Scientist: The target is a metal-dependent phosphohydrolase from Eubacteriaceae.

Target sequence: MNRVMKVEGLLLEKIRYYDDKEFEREYPIDFEIVHMSSSAAIGRILAKKRGVNSEIASIACILHDYGRIVTGLQENHASAAYEPVKSILEECGNFTEEEIETIATAAKNHSSKNIIGEPIDEIVKDADVFDCWQYDIPMKRPEQKIRLEKVIKELI

Starting nanobody sequence: QVQLVESGGGVVQPGRSLRLSCAASGSTSGITDMGWYRQAPGKQRELVASIDVSSGSTNYADSVKGRFTISRDNSKNTMYLQMNSLKPEDTAVYYCYAAGWAEYPGGTKVFAVYWGQGTQVTVSS

In silico complex, binder last:
Amino acid sequence: MNRVMKVEGLLLEKIRYYDDKEFEREYPIDFEIVHMSSSAAIGRILAKKRGVNSEIASIACILHDYGRIVTGLQENHASAAYEPVKSILEECGNFTEEEIETIATAAKNHSSKNIIGEPIDEIVKDADVFDCWQYDIPMKRPEQKIRLEKVIKELI
Amino acid sequence: QVQLVESGGGVVQPGRSLRLSCAASGSTSGITDMGWYRQAPGKQRELVASIDVSSGSTNYADSVKGRFTISRDNSKNTMYLQMNSLKPEDTAVYYCYAAGWAEYPGGTKVFAVYWGQGTQVTVSS
């Protein structure tokens, strides 16, 4: 199995320890997983178009909302967005420290749509807003709408 | 298992102060972060302040910077939120939280977040 498939498998194993009833969740855990997987498909396409590592982009998208599953909150705490992502990559193995830092940082930063980060960070943010849009989830903040318009022009 | 008990909420006039306390008990050795969230009616729960257990590093929401101070007494497993210059906008239920690693049979580690039941803070004239 390649690294993308291994990470997905480990994530599915870990999410079994969380309960939809544990917090006031906006969406069921099953939908969060569907969203993270569909955003990874978009992120891979964006990475190829932009000349960025598509494997790393895909993995970052797969893990981007893991902190929301852990906490049940819309906005992540830095540790809840970062530490579980880092841990899953370490358990998977065959990631460099640089790759782990890149992926975990992208997951941590993904909700900061008004800030321009590293290329992987931008792919995760762009894939996230595009995937939400294609599920008809409304954009609540102006910076999300601006980002979405840019991504739509790029892909459609 | 970690249990969190908040205290110190109440009704106060604008400009006054309150001090919230959160006592942690149970299996606390895995805790890496503690802090406070708040939720006003009809709004999402939002971060107020957090503290890293090992380093003591703190983080604050922009809306409370300079007015609120988070601190922790390691010897008592108790965290505090000093809330000065309170405004009507600070009215909310305040929730203590703790986050850290929980270990399950077979050696599986899972990141877990624990919440207190909340304490009401009301700021009105």

All the structures and binding changes we discuss are computed predictions rather than experimental observations.

The first round changes binder tyrosine 104 to valine, numbering sequentially along each chain. This tyrosine, in the CDR3 loop, rests against the target's Tyr17. What is the consequence for binding?

Colleague: Predicted binding is reduced, so the starting design remains the running best. No reliable bound structure emerges, but valine may be too short to replace a contact between two aromatic rings.

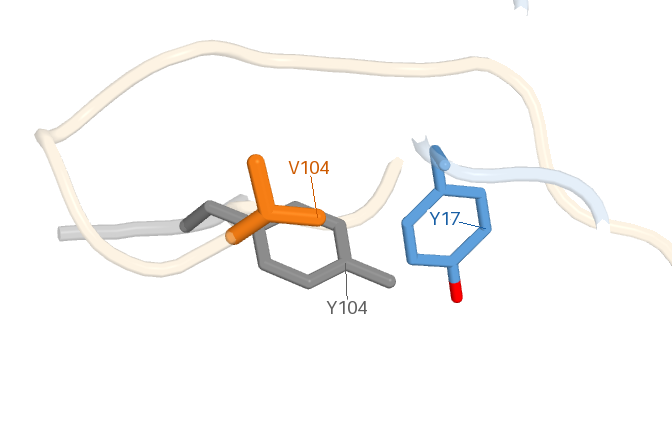
Binder tyrosine 104 to valine, with the old side chain in gray, the new one in orange and target Tyr17 in blue. The close-ups each come from a single predicted structure, whose polar contacts are dashed; some don't hold up in repeat predictions, and the text doesn't count them.

Scientist: Is tyrosine 104 to histidine, at the same contact with target Tyr17, an improvement over the running best?

Colleague: No, it's a predicted step backward. The variant's placement is uncertain, though histidine's smaller, more polar ring plausibly makes a poorer packing partner.

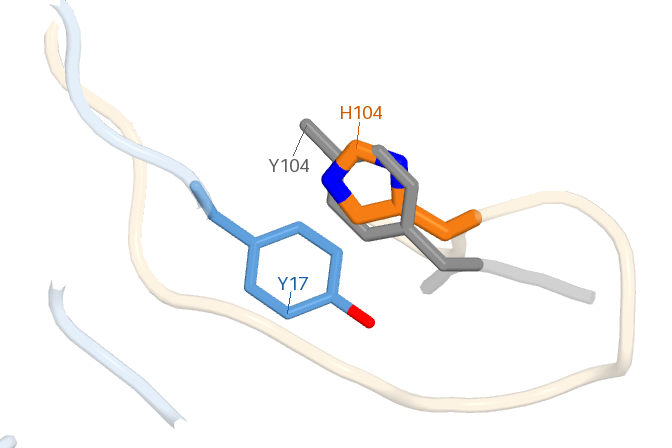
Tyrosine 104 to histidine, laid onto the earlier design's pose beside target Tyr17.

Scientist: Trp101 in CDR3 lies against Glu83 and Ser87 on a target helix. Tell me if tryptophan 101 to tyrosine compromises binding.

Colleague: Yes, modelled binding is compromised. There are no dependable new contacts to read, but a single ring probably covers less of that helix than tryptophan's double ring.

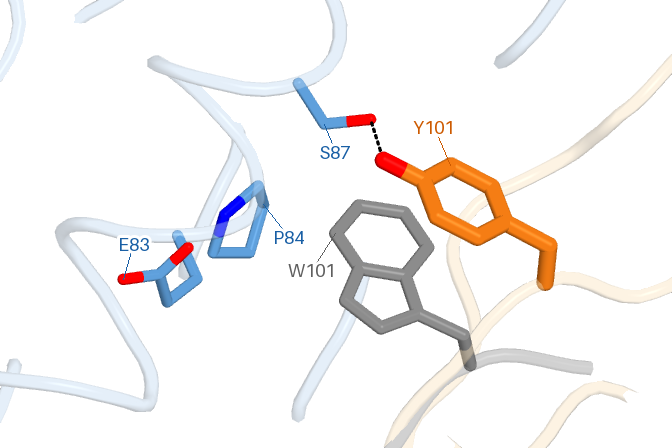
Tryptophan 101 to tyrosine, with target Glu83, Pro84 and Ser87.

Scientist: Thr108 in CDR3 touches target Tyr17. Summarise the effect of threonine 108 to leucine.

Colleague: Weaker predicted binding, with no clear docking arrangement. Leucine gives up both threonine's hydroxyl and its branch next to the backbone, and either could matter here.

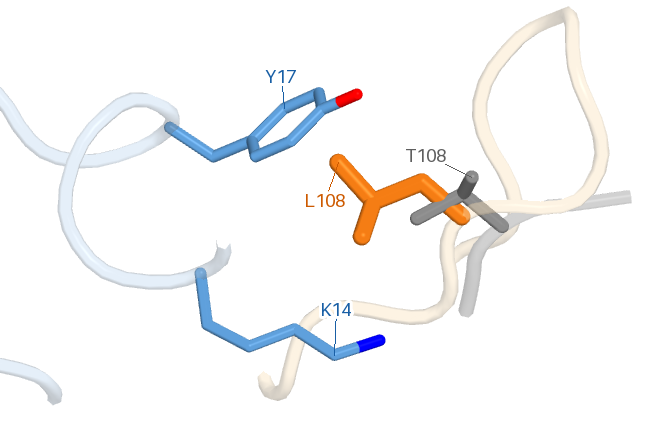
Threonine 108 to leucine, overlaid on the earlier pose with target Lys14 and Tyr17.

Scientist: This round pairs two CDR3 substitutions, tyrosine 97 to phenylalanine and tyrosine 104 to tryptophan. Tyr97 lies against target His77 and hydrogen-bonds to it, while Tyr104 meets target Tyr17. Is the pair an improvement?

Colleague: No, it's expected to bind less well, and the complex is unresolved. Phenylalanine lacks the hydrogen-bonding hydroxyl and tryptophan adds bulk, but their effects can't be separated.

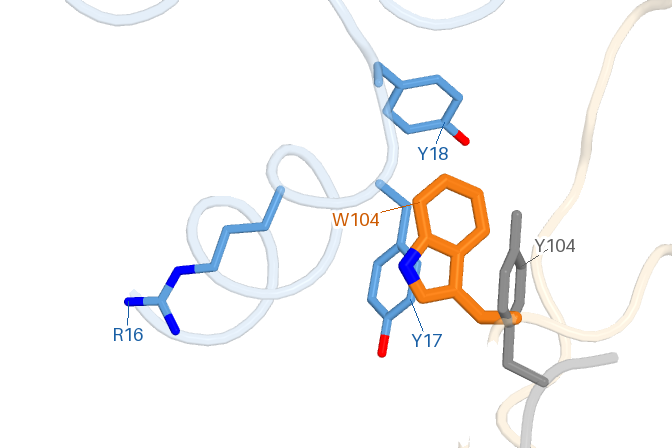
Tyrosine 104 to tryptophan, overlaid on the earlier pose with target Arg16, Tyr17 and Tyr18.

Scientist: Does tyrosine 104 to lysine, again opposite target Tyr17, compromise binding?

Colleague: Yes, predicted binding suffers, and the nanobody has no well-defined position. Lysine can lay its positive charge against an aromatic ring, yet these variants together suggest that this spot prefers tyrosine's size and shape.

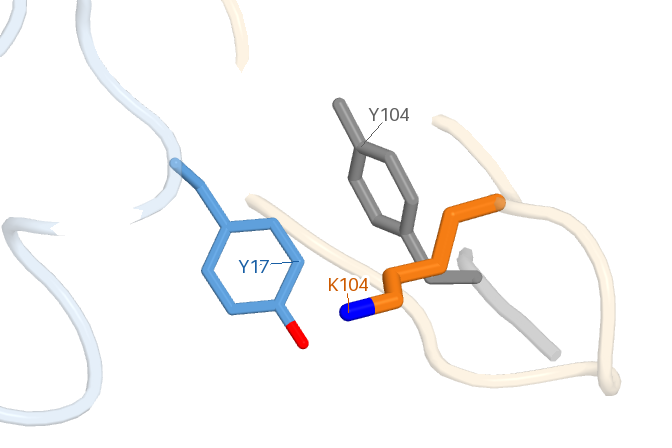
Tyrosine 104 to lysine, overlaid on the earlier pose beside target Tyr17.

Scientist: Lys109 in CDR3 hydrogen-bonds through its backbone to target Lys14. What does lysine 109 to tyrosine do?

Colleague: It reduces computed binding and leaves the structure in doubt. Tyrosine could offer the same backbone bond, so that contact doesn't explain the loss.

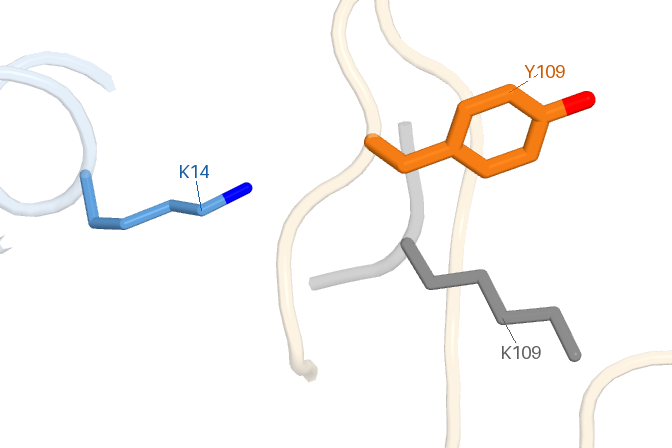
Lysine 109 to tyrosine, with target Lys14.

Scientist: Ala99 in CDR3 has no consistent contact with the target. Does alanine 99 to phenylalanine improve on the running best?

Colleague: Yes, it's a large predicted improvement and becomes the running best. The ring settles against target Ser79, Ala80 and Pro84, probably filling space that alanine leaves empty.

Hydrogen bonds also appear elsewhere, from binder Asp33 to target His77, from binder Tyr37 to that histidine's backbone, and from binder Thr108 to target Tyr17. Meanwhile, binder Phe111 and Trp115 lose touch with target Val70 and Phe23, respectively. The interface seems to readjust around the new ring.

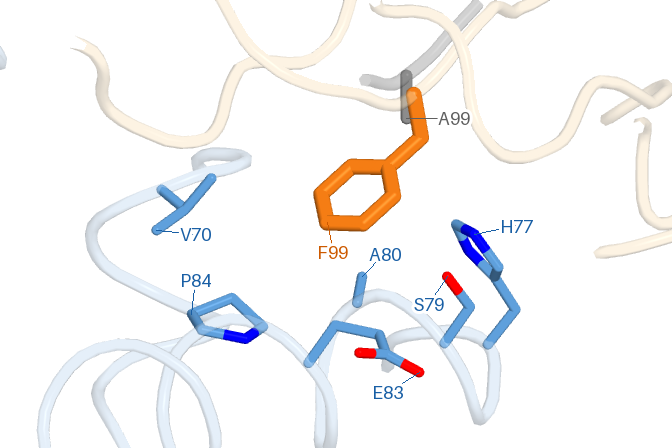
Alanine 99 to phenylalanine, with target Val70, His77, Ser79, Ala80, Glu83 and Pro84.

Scientist: Next, aspartate 33 to glutamate in CDR1 comes with threonine 108 to isoleucine. Asp33 hydrogen-bonds to target His77 and Ser79, and Thr108 both touches and hydrogen-bonds to target Tyr17. Tell me if the pair compromises binding.

Colleague: It doesn't; it strengthens predicted binding, and both substitutions are carried forward. Glu33 keeps aspartate's hydrogen bonds, while Ile108 stays against Tyr17 without one. Binder Val110 now reaches target Lys14 and binder Trp115 regains target Phe23, though binder Phe99 slips off target Ser79.

Glutamate's reach may ease the bonding geometry, or isoleucine may bury more nonpolar surface. This round can't assign the credit.

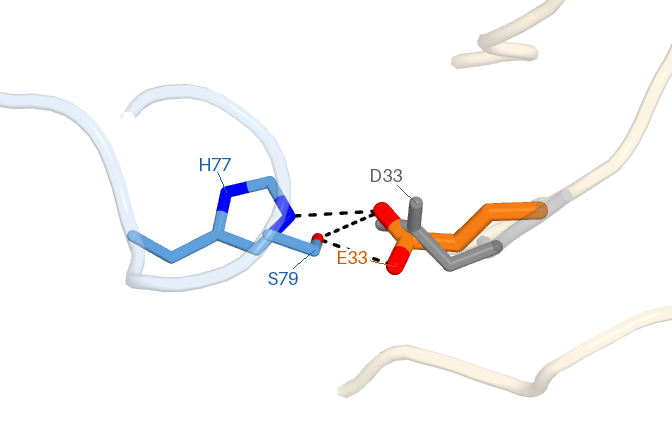
Aspartate 33 to glutamate, with target His77 and Ser79.

Scientist: Binder Phe99 now sits against target Ala80, Glu83 and Pro84. Summarise the consequence of phenylalanine 99 to isoleucine.

Colleague: Greatly reduced binding in the prediction. Ile99 only grazes target Ser79, and binder Leu47 and Val110 lose their respective contacts with target His77 and Lys14. Being hydrophobic is apparently insufficient without the ring's reach and flat face.

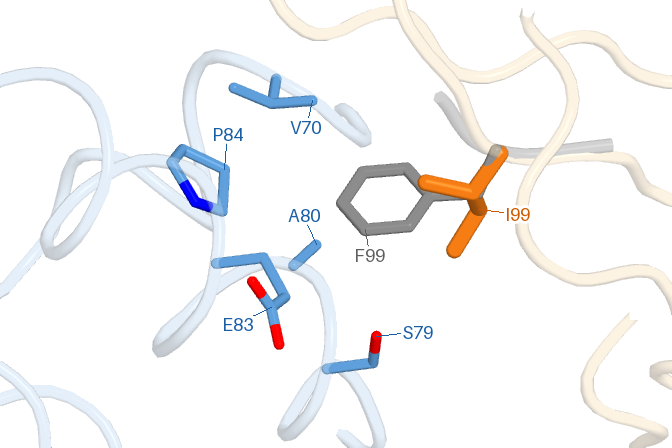
Phenylalanine 99 to isoleucine, with target Val70, Ser79, Ala80, Glu83 and Pro84.

Scientist: Val113 in CDR3 contacts target Thr71. Is valine 113 to methionine an improvement?

Colleague: Yes, modelled binding improves, making this the running best. Met113 keeps the Thr71 contact and adds target His77. Its longer, flexible side chain likely spans a gap that valine cannot.

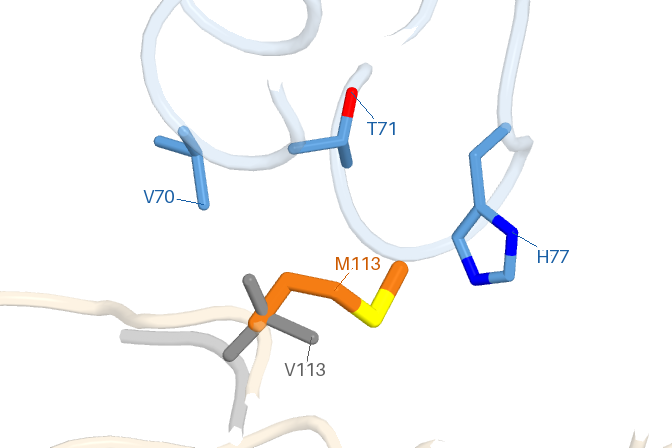
Valine 113 to methionine, with target Val70, Thr71 and His77.

Scientist: In this design, binder Phe99 covers target Ser79, Ala80, Glu83 and Pro84. Does changing phenylalanine 99 back to alanine compromise binding?

Colleague: Yes, predicted binding is severely compromised, and no convincing complex emerges. The substitutions adopted since the ring arrived apparently cannot make up for its absence.

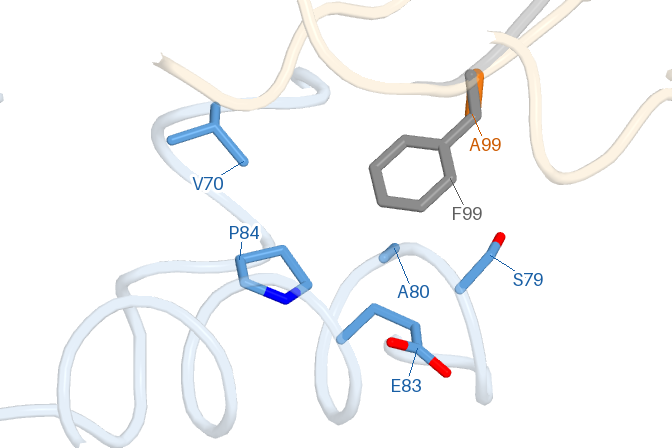
Phenylalanine 99 to alanine, with target Val70, Ser79, Ala80, Glu83 and Pro84.

Scientist: Phe111 in CDR3 presses against target Glu83, Pro84 and Ser87, and its backbone hydrogen-bonds to target Tyr18. What follows from phenylalanine 111 to tyrosine?

Colleague: Much weaker computed binding, without a trustworthy structure. The only addition is a hydroxyl, which may crowd a snug site or be buried without a partner.

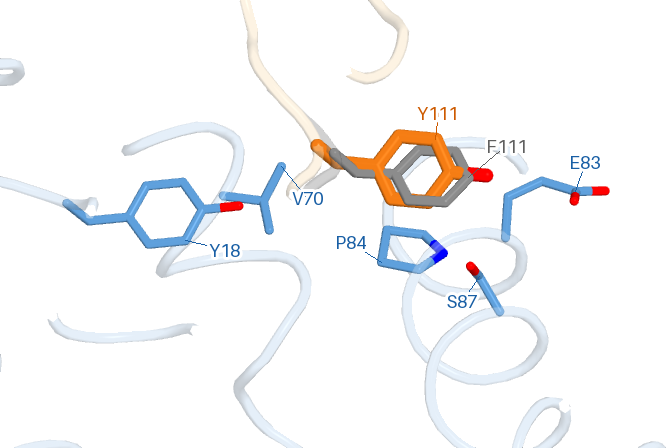
Phenylalanine 111 to tyrosine, with target Tyr18, Val70, Glu83, Pro84 and Ser87.

Scientist: Binder Tyr97 still leans on target His77. Does tyrosine 97 to arginine beat the running best?

Colleague: No, it's a large step backward in predicted binding. The new contacts are uncertain, but a flexible, positively charged side chain may be a poor replacement for a ring beside that histidine.

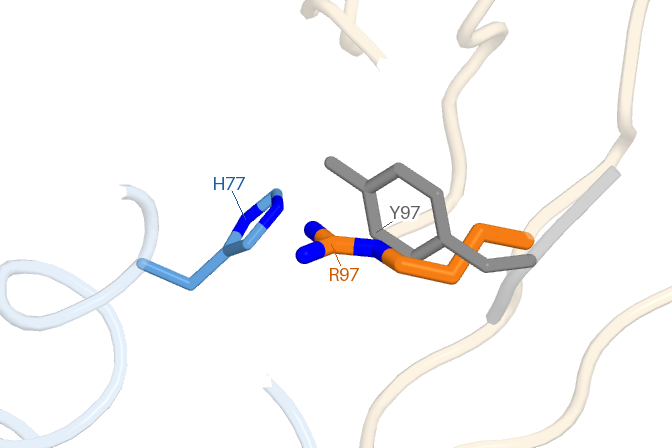
Tyrosine 97 to arginine, with target His77.

Scientist: Val110 in CDR3 touches target Tyr17 and Tyr18. Tell me if valine 110 to tyrosine compromises binding.

Colleague: Yes, binding is expected to fall sharply. Tyr110 keeps only the Tyr18 contact, and the binder's framework Tyr37 stops packing against target His77. The ring may be too bulky, shifting the nanobody enough to disturb another part of the interface.

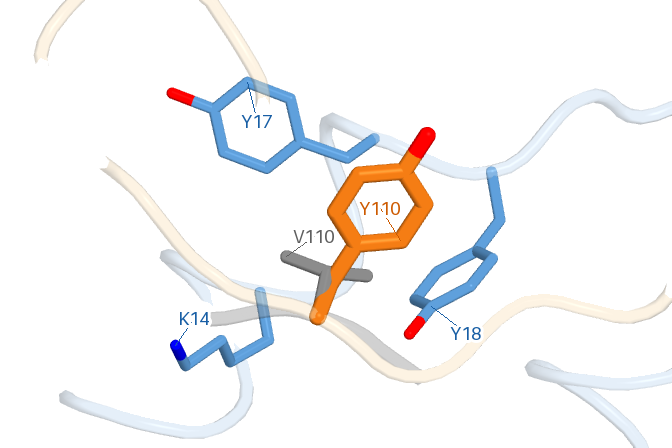
Valine 110 to tyrosine, with target Lys14, Tyr17 and Tyr18.

Scientist: Binder Ile108 rests on target Tyr17. Summarise what isoleucine 108 to valine does.

Colleague: Predicted binding is greatly reduced. Valine still touches Tyr17, so the contacts don't explain so large a drop. Since leucine also fares poorly, albeit in the starting design, the position may favor isoleucine's combination of length and branching near the backbone.

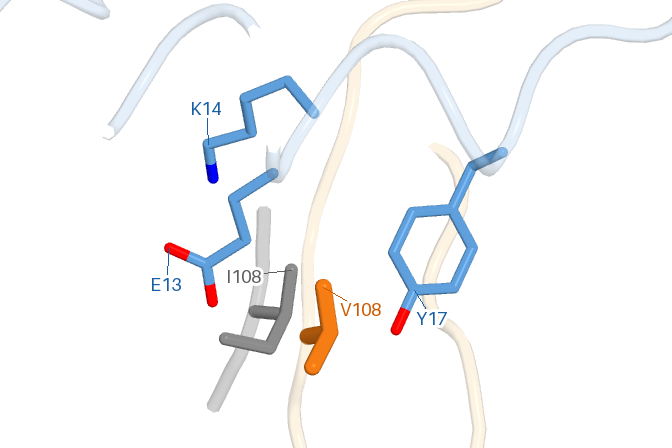
Isoleucine 108 to valine, with target Glu13, Lys14 and Tyr17.

Scientist: Binder Lys109 retains its backbone hydrogen bond to target Lys14. Is lysine 109 to arginine an improvement?

Colleague: No, it's predicted to be on par, so lysine stays. Arginine keeps the backbone bond. Given the earlier loss with tyrosine, a flexible, positively charged side chain may suit this position.

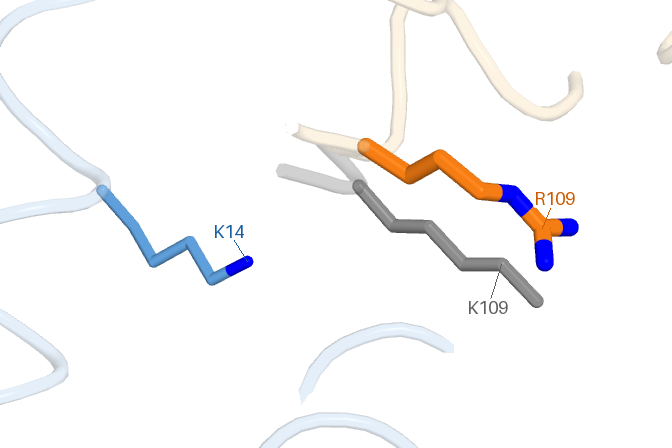
Lysine 109 to arginine, with target Lys14.

Scientist: Which design is best overall?

Colleague: The one combining aspartate 33 to glutamate, alanine 99 to phenylalanine, threonine 108 to isoleucine and valine 113 to methionine. Its predicted binding is far better than the starting design's, and its interface is modelled with confidence.

Final sequence: QVQLVESGGGVVQPGRSLRLSCAASGSTSGITEMGWYRQAPGKQRELVASIDVSSGSTNYADSVKGRFTISRDNSKNTMYLQMNSLKPEDTAVYYCYAFGWAEYPGGIKVFAMYWGQGTQVTVSS

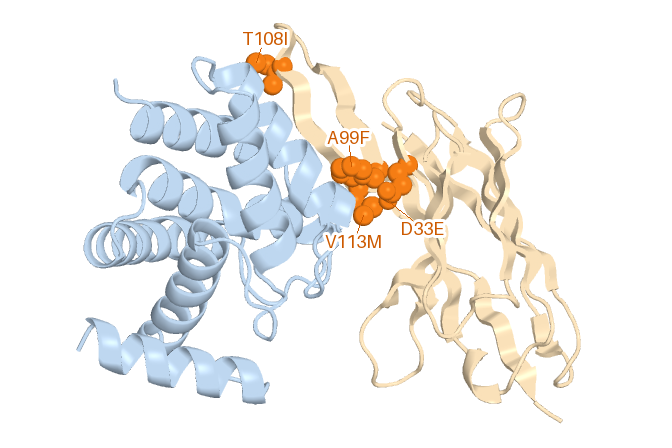
The whole final complex, with the target in pale blue, the binder in pale orange and the side chains that differ from the start as orange spheres.

Scientist: What does this target want from a binder?

Colleague: The predictions favor closely fitted packing, mostly from CDR3, on three patches. Along the target helix from Ser79 to Ser87, they favor phenylalanine at binder positions 99 and 111. The largest gain comes from placing that ring at 99, where alanine contributes no steady contact.

Around target His77, they favor an acidic hydrogen-bonding partner at binder position 33, tyrosine at 97 and a long, flexible methionine at 113. The framework contributes too: Tyr37 hydrogen-bonds to that histidine and joins Arg45 and Trp115 against target Leu73.

At target Lys14, Tyr17 and Tyr18, they favor binder Tyr104, a branched Ile108 and a compact Val110, with backbone hydrogen bonds from positions 109 and 111. Either lysine or arginine serves at 109.

The predictions argue against shrinking the side chains at 99, 101 or 108, or replacing Tyr104. They also disfavor arginine at 97, leucine at 108, and tyrosine at 109, 110 or 111. Where a side chain already fits, even one added hydroxyl or one lost carbon can cost much of the predicted binding.